The target is a Uma2 family endonuclease from Rhodospirillales, possibly a single domain of it.

Target sequence: MYRSLCEAVEARALPCEVYPDGMTVRIDPSTAFEPDALLRCGEPLDPDAITVEDPLLVVEVVSPSSEGSDTGHKLAGYFRVPSIRHYLIVDPLGRLVIHHQRTEGEEIRTRILTAGTLRLDPPGIEVEIEGFFPKQRREG

Starting minibinder sequence: QNEIEFLIRLSSDGNSFIVRFKADDGSSPLFAYSDGDNYEIEIVSEKLSDRDKYLIEFFFKQLYKDFNPDVDVDELEIKFVEVQ

The two are predicted to dock like this:
Amino acid sequence: MYRSLCEAVEARALPCEVYPDGMTVRIDPSTAFEPDALLRCGEPLDPDAITVEDPLLVVEVVSPSSEGSDTGHKLAGYFRVPSIRHYLIVDPLGRLVIHHQRTEGEEIRTRILTAGTLRLDPPGIEVEIEGFFPKQRREG
Amino acid sequence: QNEIEFLIRLSSDGNSFIVRFKADDGSSPLFAYSDGDNYEIEIVSEKLSDRDKYLIEFFFKQLYKDFNPDVDVDELEIKFVEVQ
């Protein structure tokens, strides 16, 4: 997932960076999340930054057992951050991606994807859905 | 390659949602809502494959748990209604 996003950004020579571990995204003074990955475009962050004010894309990876930690209220929370255009929920074992996309209106466009190419615009990249999952051994 | 696409509207207080299927052909949309106690999904469409039903159930359980982290999503019922 992280590598697939990095490759897509580099292929288009975009001024964007992908962070593979928990940077903090603040929703309001009392609420913050640490997504499993995020993509941001614009001027480079300070190398020591631990908070991102303007993520474009955030990614959460789920598992069947879930951590039991607070996993709720993320859809509404993330889309209160104006810069966020995309929120991906990745189930690597179930081999699916849920893509929530901000629209111009008050509705969120949501798709369930198991294969093929996902287009993320902005920033104008394409990623293969299968790159988010563990590799399967080819038979015969 | 027909993908199933939803439109989600959130309440301003973050406690409820309405989900609609984006109907390109004028069919009745998928409708789901949650207010903590009530939950219903109706899909008015051609026959869905077992795989599509599984994916839709997975999605709605994730969405419902996001809004209601304390509930047991394994007890949710999702009803599929076929167009005759």

None of these binders was made or assayed, so every structure and every effect on binding is a computed prediction.

## Variant 1: F59Y

With F59Y, the binder was predicted to bind worse. Phe59, on its first helix, packed against Ile98, Thr110 and Ile112 in the target's strands. Tyrosine kept those contacts and added a hydrogen bond to the target's His100. That bond may not have repaid the cost of fitting a larger, more polar side chain into a mostly nonpolar patch, and the starting design stayed in place.

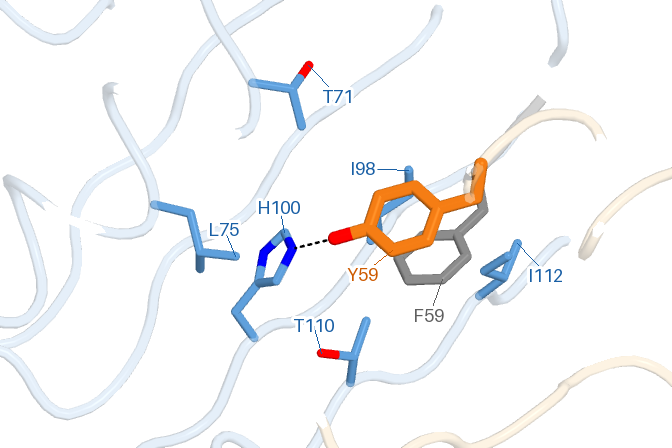
F59Y beside the target's Ile98, His100, Thr110 and Ile112, with the old side chain in gray, the new one in orange and target residues in blue. Each close-up shows one of several predicted models, with close polar atoms joined by dashes; the description keeps to bonds found in a majority of the models.

## Variant 2: I4A

The I4A swap was expected to hurt. Ile4, in the binder's first strand, only grazed the target's Thr110, Arg111 and Ile112. Alanine made a backbone hydrogen bond with Ile112, and the binder's Phe67 gained contact with His73, but its Ile8 lost contact with Thr110. Alanine favors strands less than isoleucine does, which may have outweighed the gains.

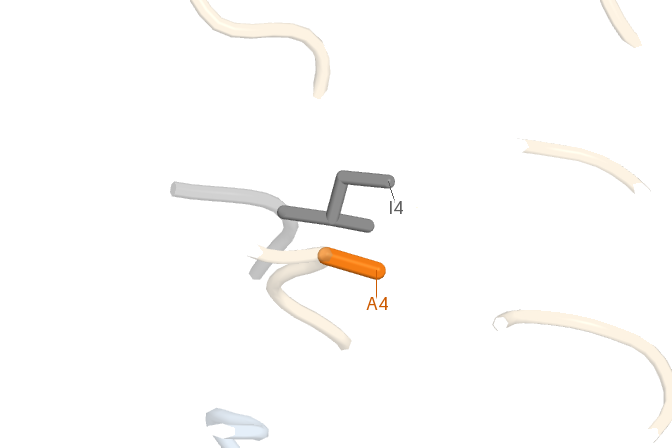
I4A, with no target residue near enough to be drawn.

## Variant 3: I8N

I8N made the modelled interface deteriorate sharply. Ile8, further along the binder's first strand, had formed a backbone hydrogen bond with the target's Ile108 and packed against Thr110. With asparagine, the binder could not be placed reliably. A polar side chain with little preference for strands may have unsettled this pairing of backbones.

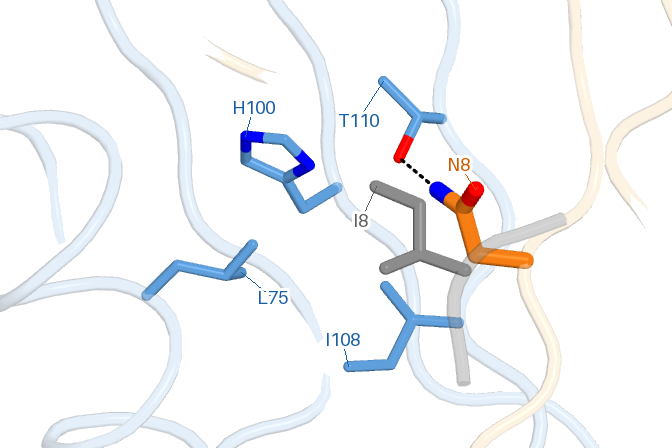
I8N with the target's Leu75, His100, Ile108 and Thr110.

## Variant 4: E3R

Predicted binding was about the same after E3R, and the swap was not kept. Glu3, early in the binder's first strand, had packed against the target's Arg111 and formed a salt bridge with it. Arginine found no lasting contact, as might be expected of like charges. However, the binder's Glu5 picked up a salt bridge to Arg111, which may have covered the loss.

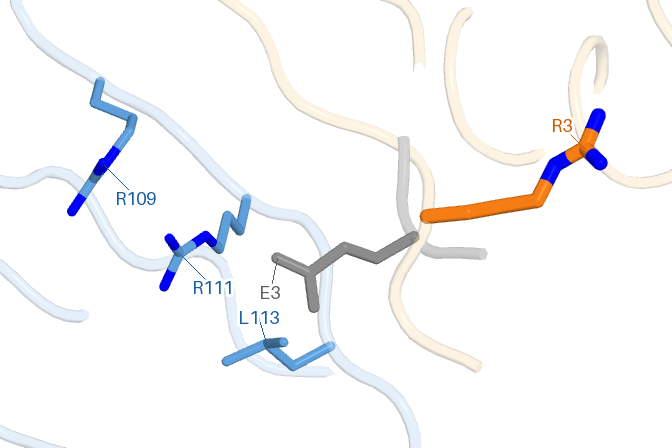
E3R with the target's Arg109, Arg111 and Leu113.

## Variant 5: I8H

The binder carrying I8H was predicted to bind far worse. Where Ile8 had paired with the target's Ile108 and touched Thr110, histidine left the complex without a dependable model. Its polar ring, like asparagine's amide, was probably a poor substitute for a compact hydrocarbon.

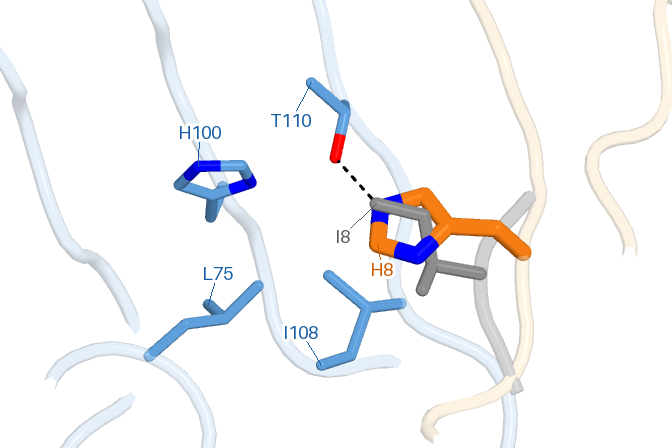
I8H with the target's Leu75, His100, Ile108 and Thr110.

## Variant 6: L63N

L63N was expected to hurt binding. Leu63, on the binder's first helix, only brushed Leu75 in a helix of the target, yet asparagine left the binder's placement uncertain. So light a contact hardly explains the result. Leucine may instead have supported the binder's own fold, a job poorly suited to a polar residue that disfavors helices.

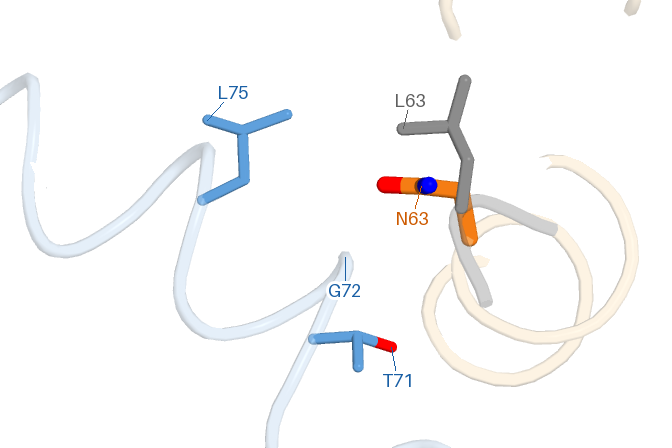
L63N with the target's Thr71, Gly72 and Leu75.

## Variant 7: L7M

The modelled interface was essentially unchanged by L7M, so leucine was retained. Both side chains, projecting from the binder's first strand, packed against the target's Glu107 and Arg109. Those charged residues have nonpolar stems, against which either leucine or methionine could plausibly rest.

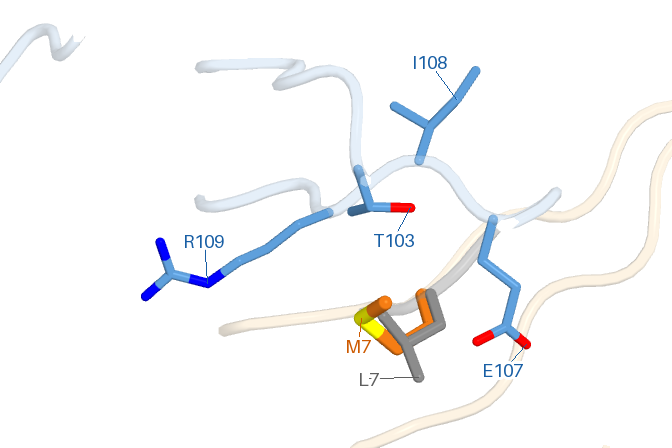
L7M with the target's Thr103, Glu107, Ile108 and Arg109.

## Variant 8: L63Y

For L63Y, the prediction was much worse binding. Leucine's faint contact with the target's Leu75 gave way to a complex that could not be modelled with confidence. Taken with the asparagine result, this suggested that the helix position needed a nonpolar side chain of moderate size, and that tyrosine's ring and hydroxyl were hard to accommodate.

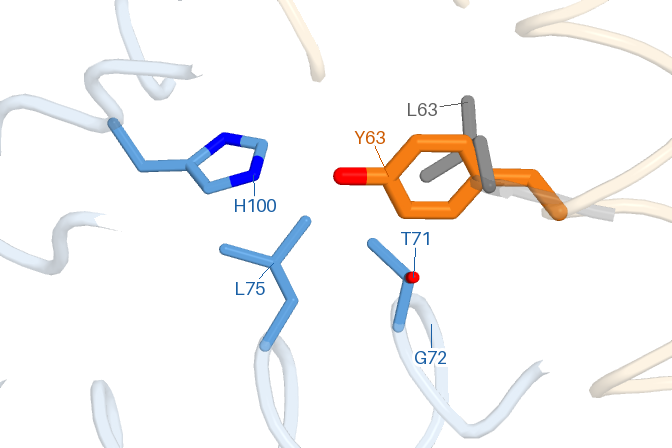
L63Y with the target's Thr71, Gly72, Leu75 and His100.

## Variant 9: I8W

The I8W swap was expected to hurt a great deal. Isoleucine's backbone bond to the target's Ile108 and its packing on Thr110 were replaced by no trustworthy arrangement at all. Tryptophan is largely hydrophobic, so that property alone was evidently insufficient. Size and shape probably mattered too.

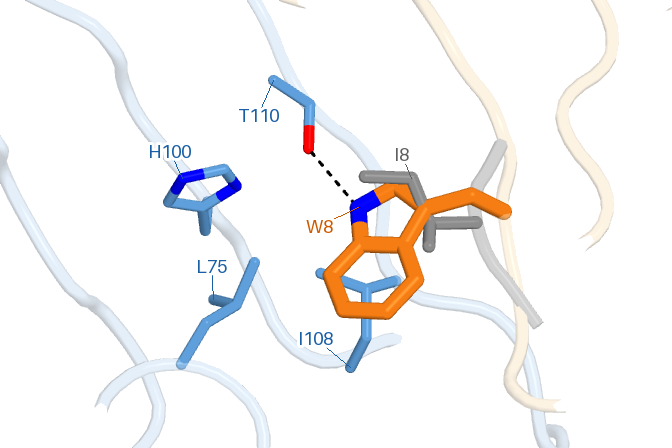
I8W with the target's Leu75, His100, Ile108 and Thr110.

## Variant 10: I8V

With I8V, the modelled interface improved, and this variant became the best design so far. Valine preserved the backbone hydrogen bond to the target's Ile108 while giving up the packing on Thr110, so added contact did not explain the gain. Unlike asparagine, histidine and tryptophan, it shares isoleucine's nonpolar character and its branching next to the backbone, which favors strands. Being smaller, it may have let the paired strands settle more comfortably.

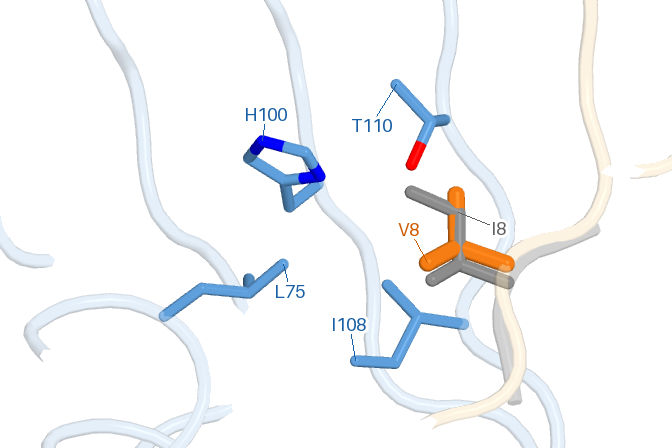
I8V with the target's Leu75, His100, Ile108 and Thr110.

## Variant 11: E5D

Added on top of I8V, E5D was predicted to bind better and was carried forward too. Glu5, in the binder's first strand, had packed against the target's Arg109 and Arg111 and formed a salt bridge with Arg109. Aspartate kept the salt bridge and the packing on Arg111, but no longer packed on Arg109. It offers the same charge on a shorter side chain, so it may have sacrificed less freedom of motion to make the same bridge.

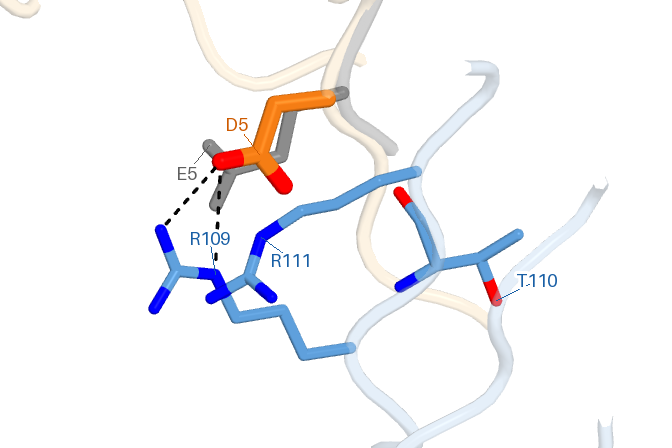
E5D with the target's Arg109, Thr110 and Arg111.

## Variant 12: L55M

L55M was expected to hurt relative to the best design so far, which held I8V and E5D. From the binder's first helix, leucine and methionine both packed against the target's Ile112 and Thr114, so the contacts left the difference unexplained. The more flexible methionine may have filled the space less snugly.

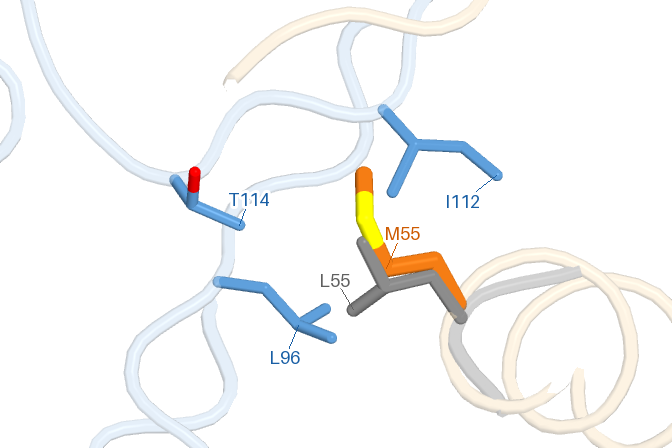
L55M with the target's Leu96, Ile112 and Thr114.

## Variant 13: I4P

The modelled interface deteriorated with I4P. In the best design so far, Ile4 both packed against the target's Ile112 and formed a backbone hydrogen bond with it. Proline retained the bond but lost the packing, and the binder's neighboring Glu3 lost its salt bridge to Arg111. Like alanine, proline suits a strand less well than isoleucine, and its rigid ring may have shifted this end of the strand.

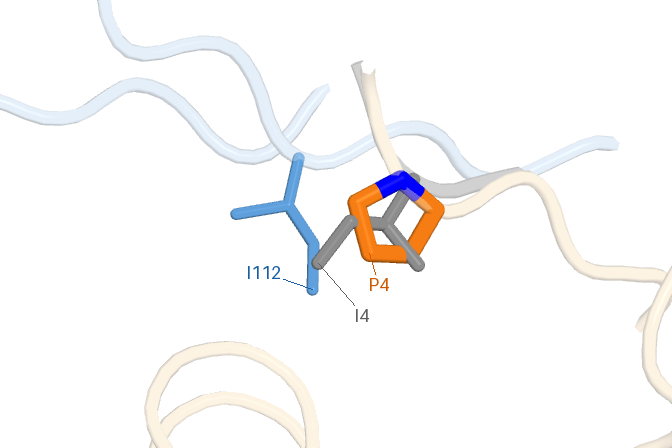
I4P with the target's Ile112.

## Variant 14: F67W

The F67W variant was predicted to bind much worse. Phe67, on the binder's first helix, had packed against the target's Leu75, whereas tryptophan merely skimmed His73. The binder's Asp66 gained packing on Leu75, and its Asn2 a hydrogen bond to the backbone of Ala115. Meanwhile, its Leu10 lost contact with Ile108, and Asp66 lost a hydrogen bond to the His73 backbone. Such scattered changes suggested that the larger ring had nudged the whole binder out of position.

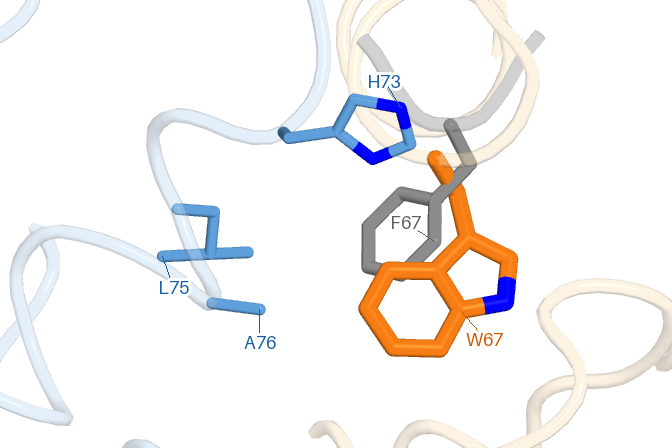
F67W with the target's His73, Leu75 and Ala76.

## Variant 15: F59W

Introducing F59W was expected to hurt. Tryptophan packed against the same target residues as phenylalanine: Ile98, Thr110 and Ile112. Although those contacts revealed no cause, tryptophan and tyrosine both add bulk and a polar group, so this patch probably suited the plain phenyl ring better than either.

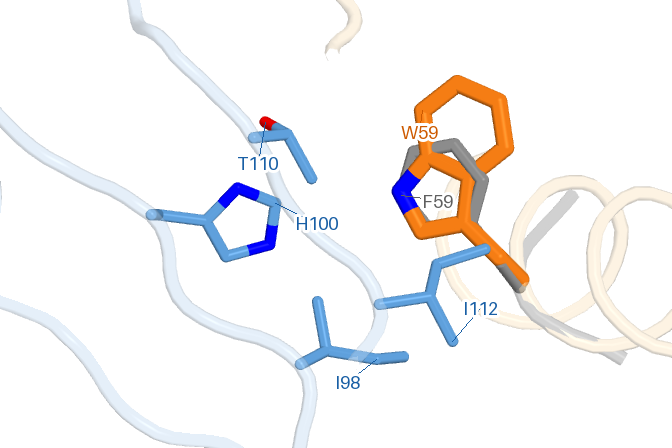
F59W with the target's Ile98, His100, Thr110 and Ile112.

## Variant 16: I56V

I56V improved the modelled interface and was kept alongside I8V and E5D. At this position on the binder's first helix, isoleucine and valine each made only glancing contact with the target's Ile112, and the binder's Ile4 lost its packing on that residue. The contacts did not account for the gain, which may have come from a small adjustment within the binder.

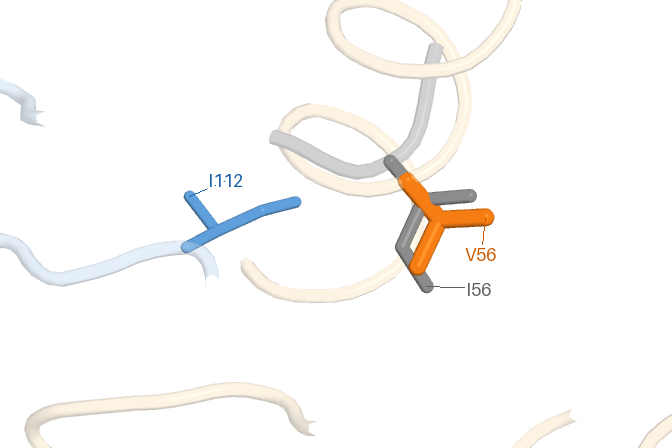
I56V with the target's Ile112.

## What the target wants from a binder

The best design overall combined E5D, I8V and I56V. It was predicted to bind far better than the starting design, and its interface was modelled with confidence.

Final sequence: QNEIDFLVRLSSDGNSFIVRFKADDGSSPLFAYSDGDNYEIEIVSEKLSDRDKYLVEFFFKQLYKDFNPDVDVDELEIKFVEVQ

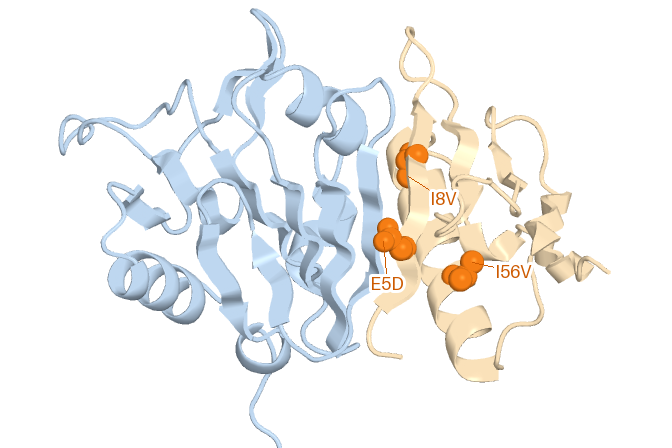
The whole final complex, with the target in pale blue, the binder in pale orange and the side chains that differ from the start as orange spheres.

The predictions favored a binder strand paired with the target's own. Backbone hydrogen bonds joined the binder's Asn2, Ile4, Phe6 and Val8 to the target's Thr114, Ile112, Thr110 and Ile108, respectively. Branched, nonpolar side chains did best at positions 4 and 8, with isoleucine preferred at the former and valine at the latter.

Complementary charges lined this pairing. The binder's Glu3 and Asp5 met the target's Arg111 and Arg109, while its Arg9 and Arg20 met Glu107. The shorter acid was favored at position 5, although position 3 tolerated a charge reversal and position 7 accepted either leucine or methionine.

The binder's helix supplied nonpolar packing, with Leu55 on the target's Thr114, Phe58 on Asp91 and Leu96, and Phe59 on Ile98, Thr110 and Ile112. Nearby, the binder's Asp66 hydrogen-bonded to the target backbone from His73 to Leu75, its Pro69 lay against the loop from Thr71 to His73, and its Leu10 packed on Ala76 and Ile108. Positions with little direct contact mattered as well, with valine favored at 56 and leucine at 63.

The predictions argued against alanine or proline at position 4, polar or bulky residues at 8 and 63, methionine at 55, and larger aromatic side chains at 59 and 67. On this surface they favored preserving each side chain's chemistry and trimming it in selected places, since every swap that was kept removed just one carbon.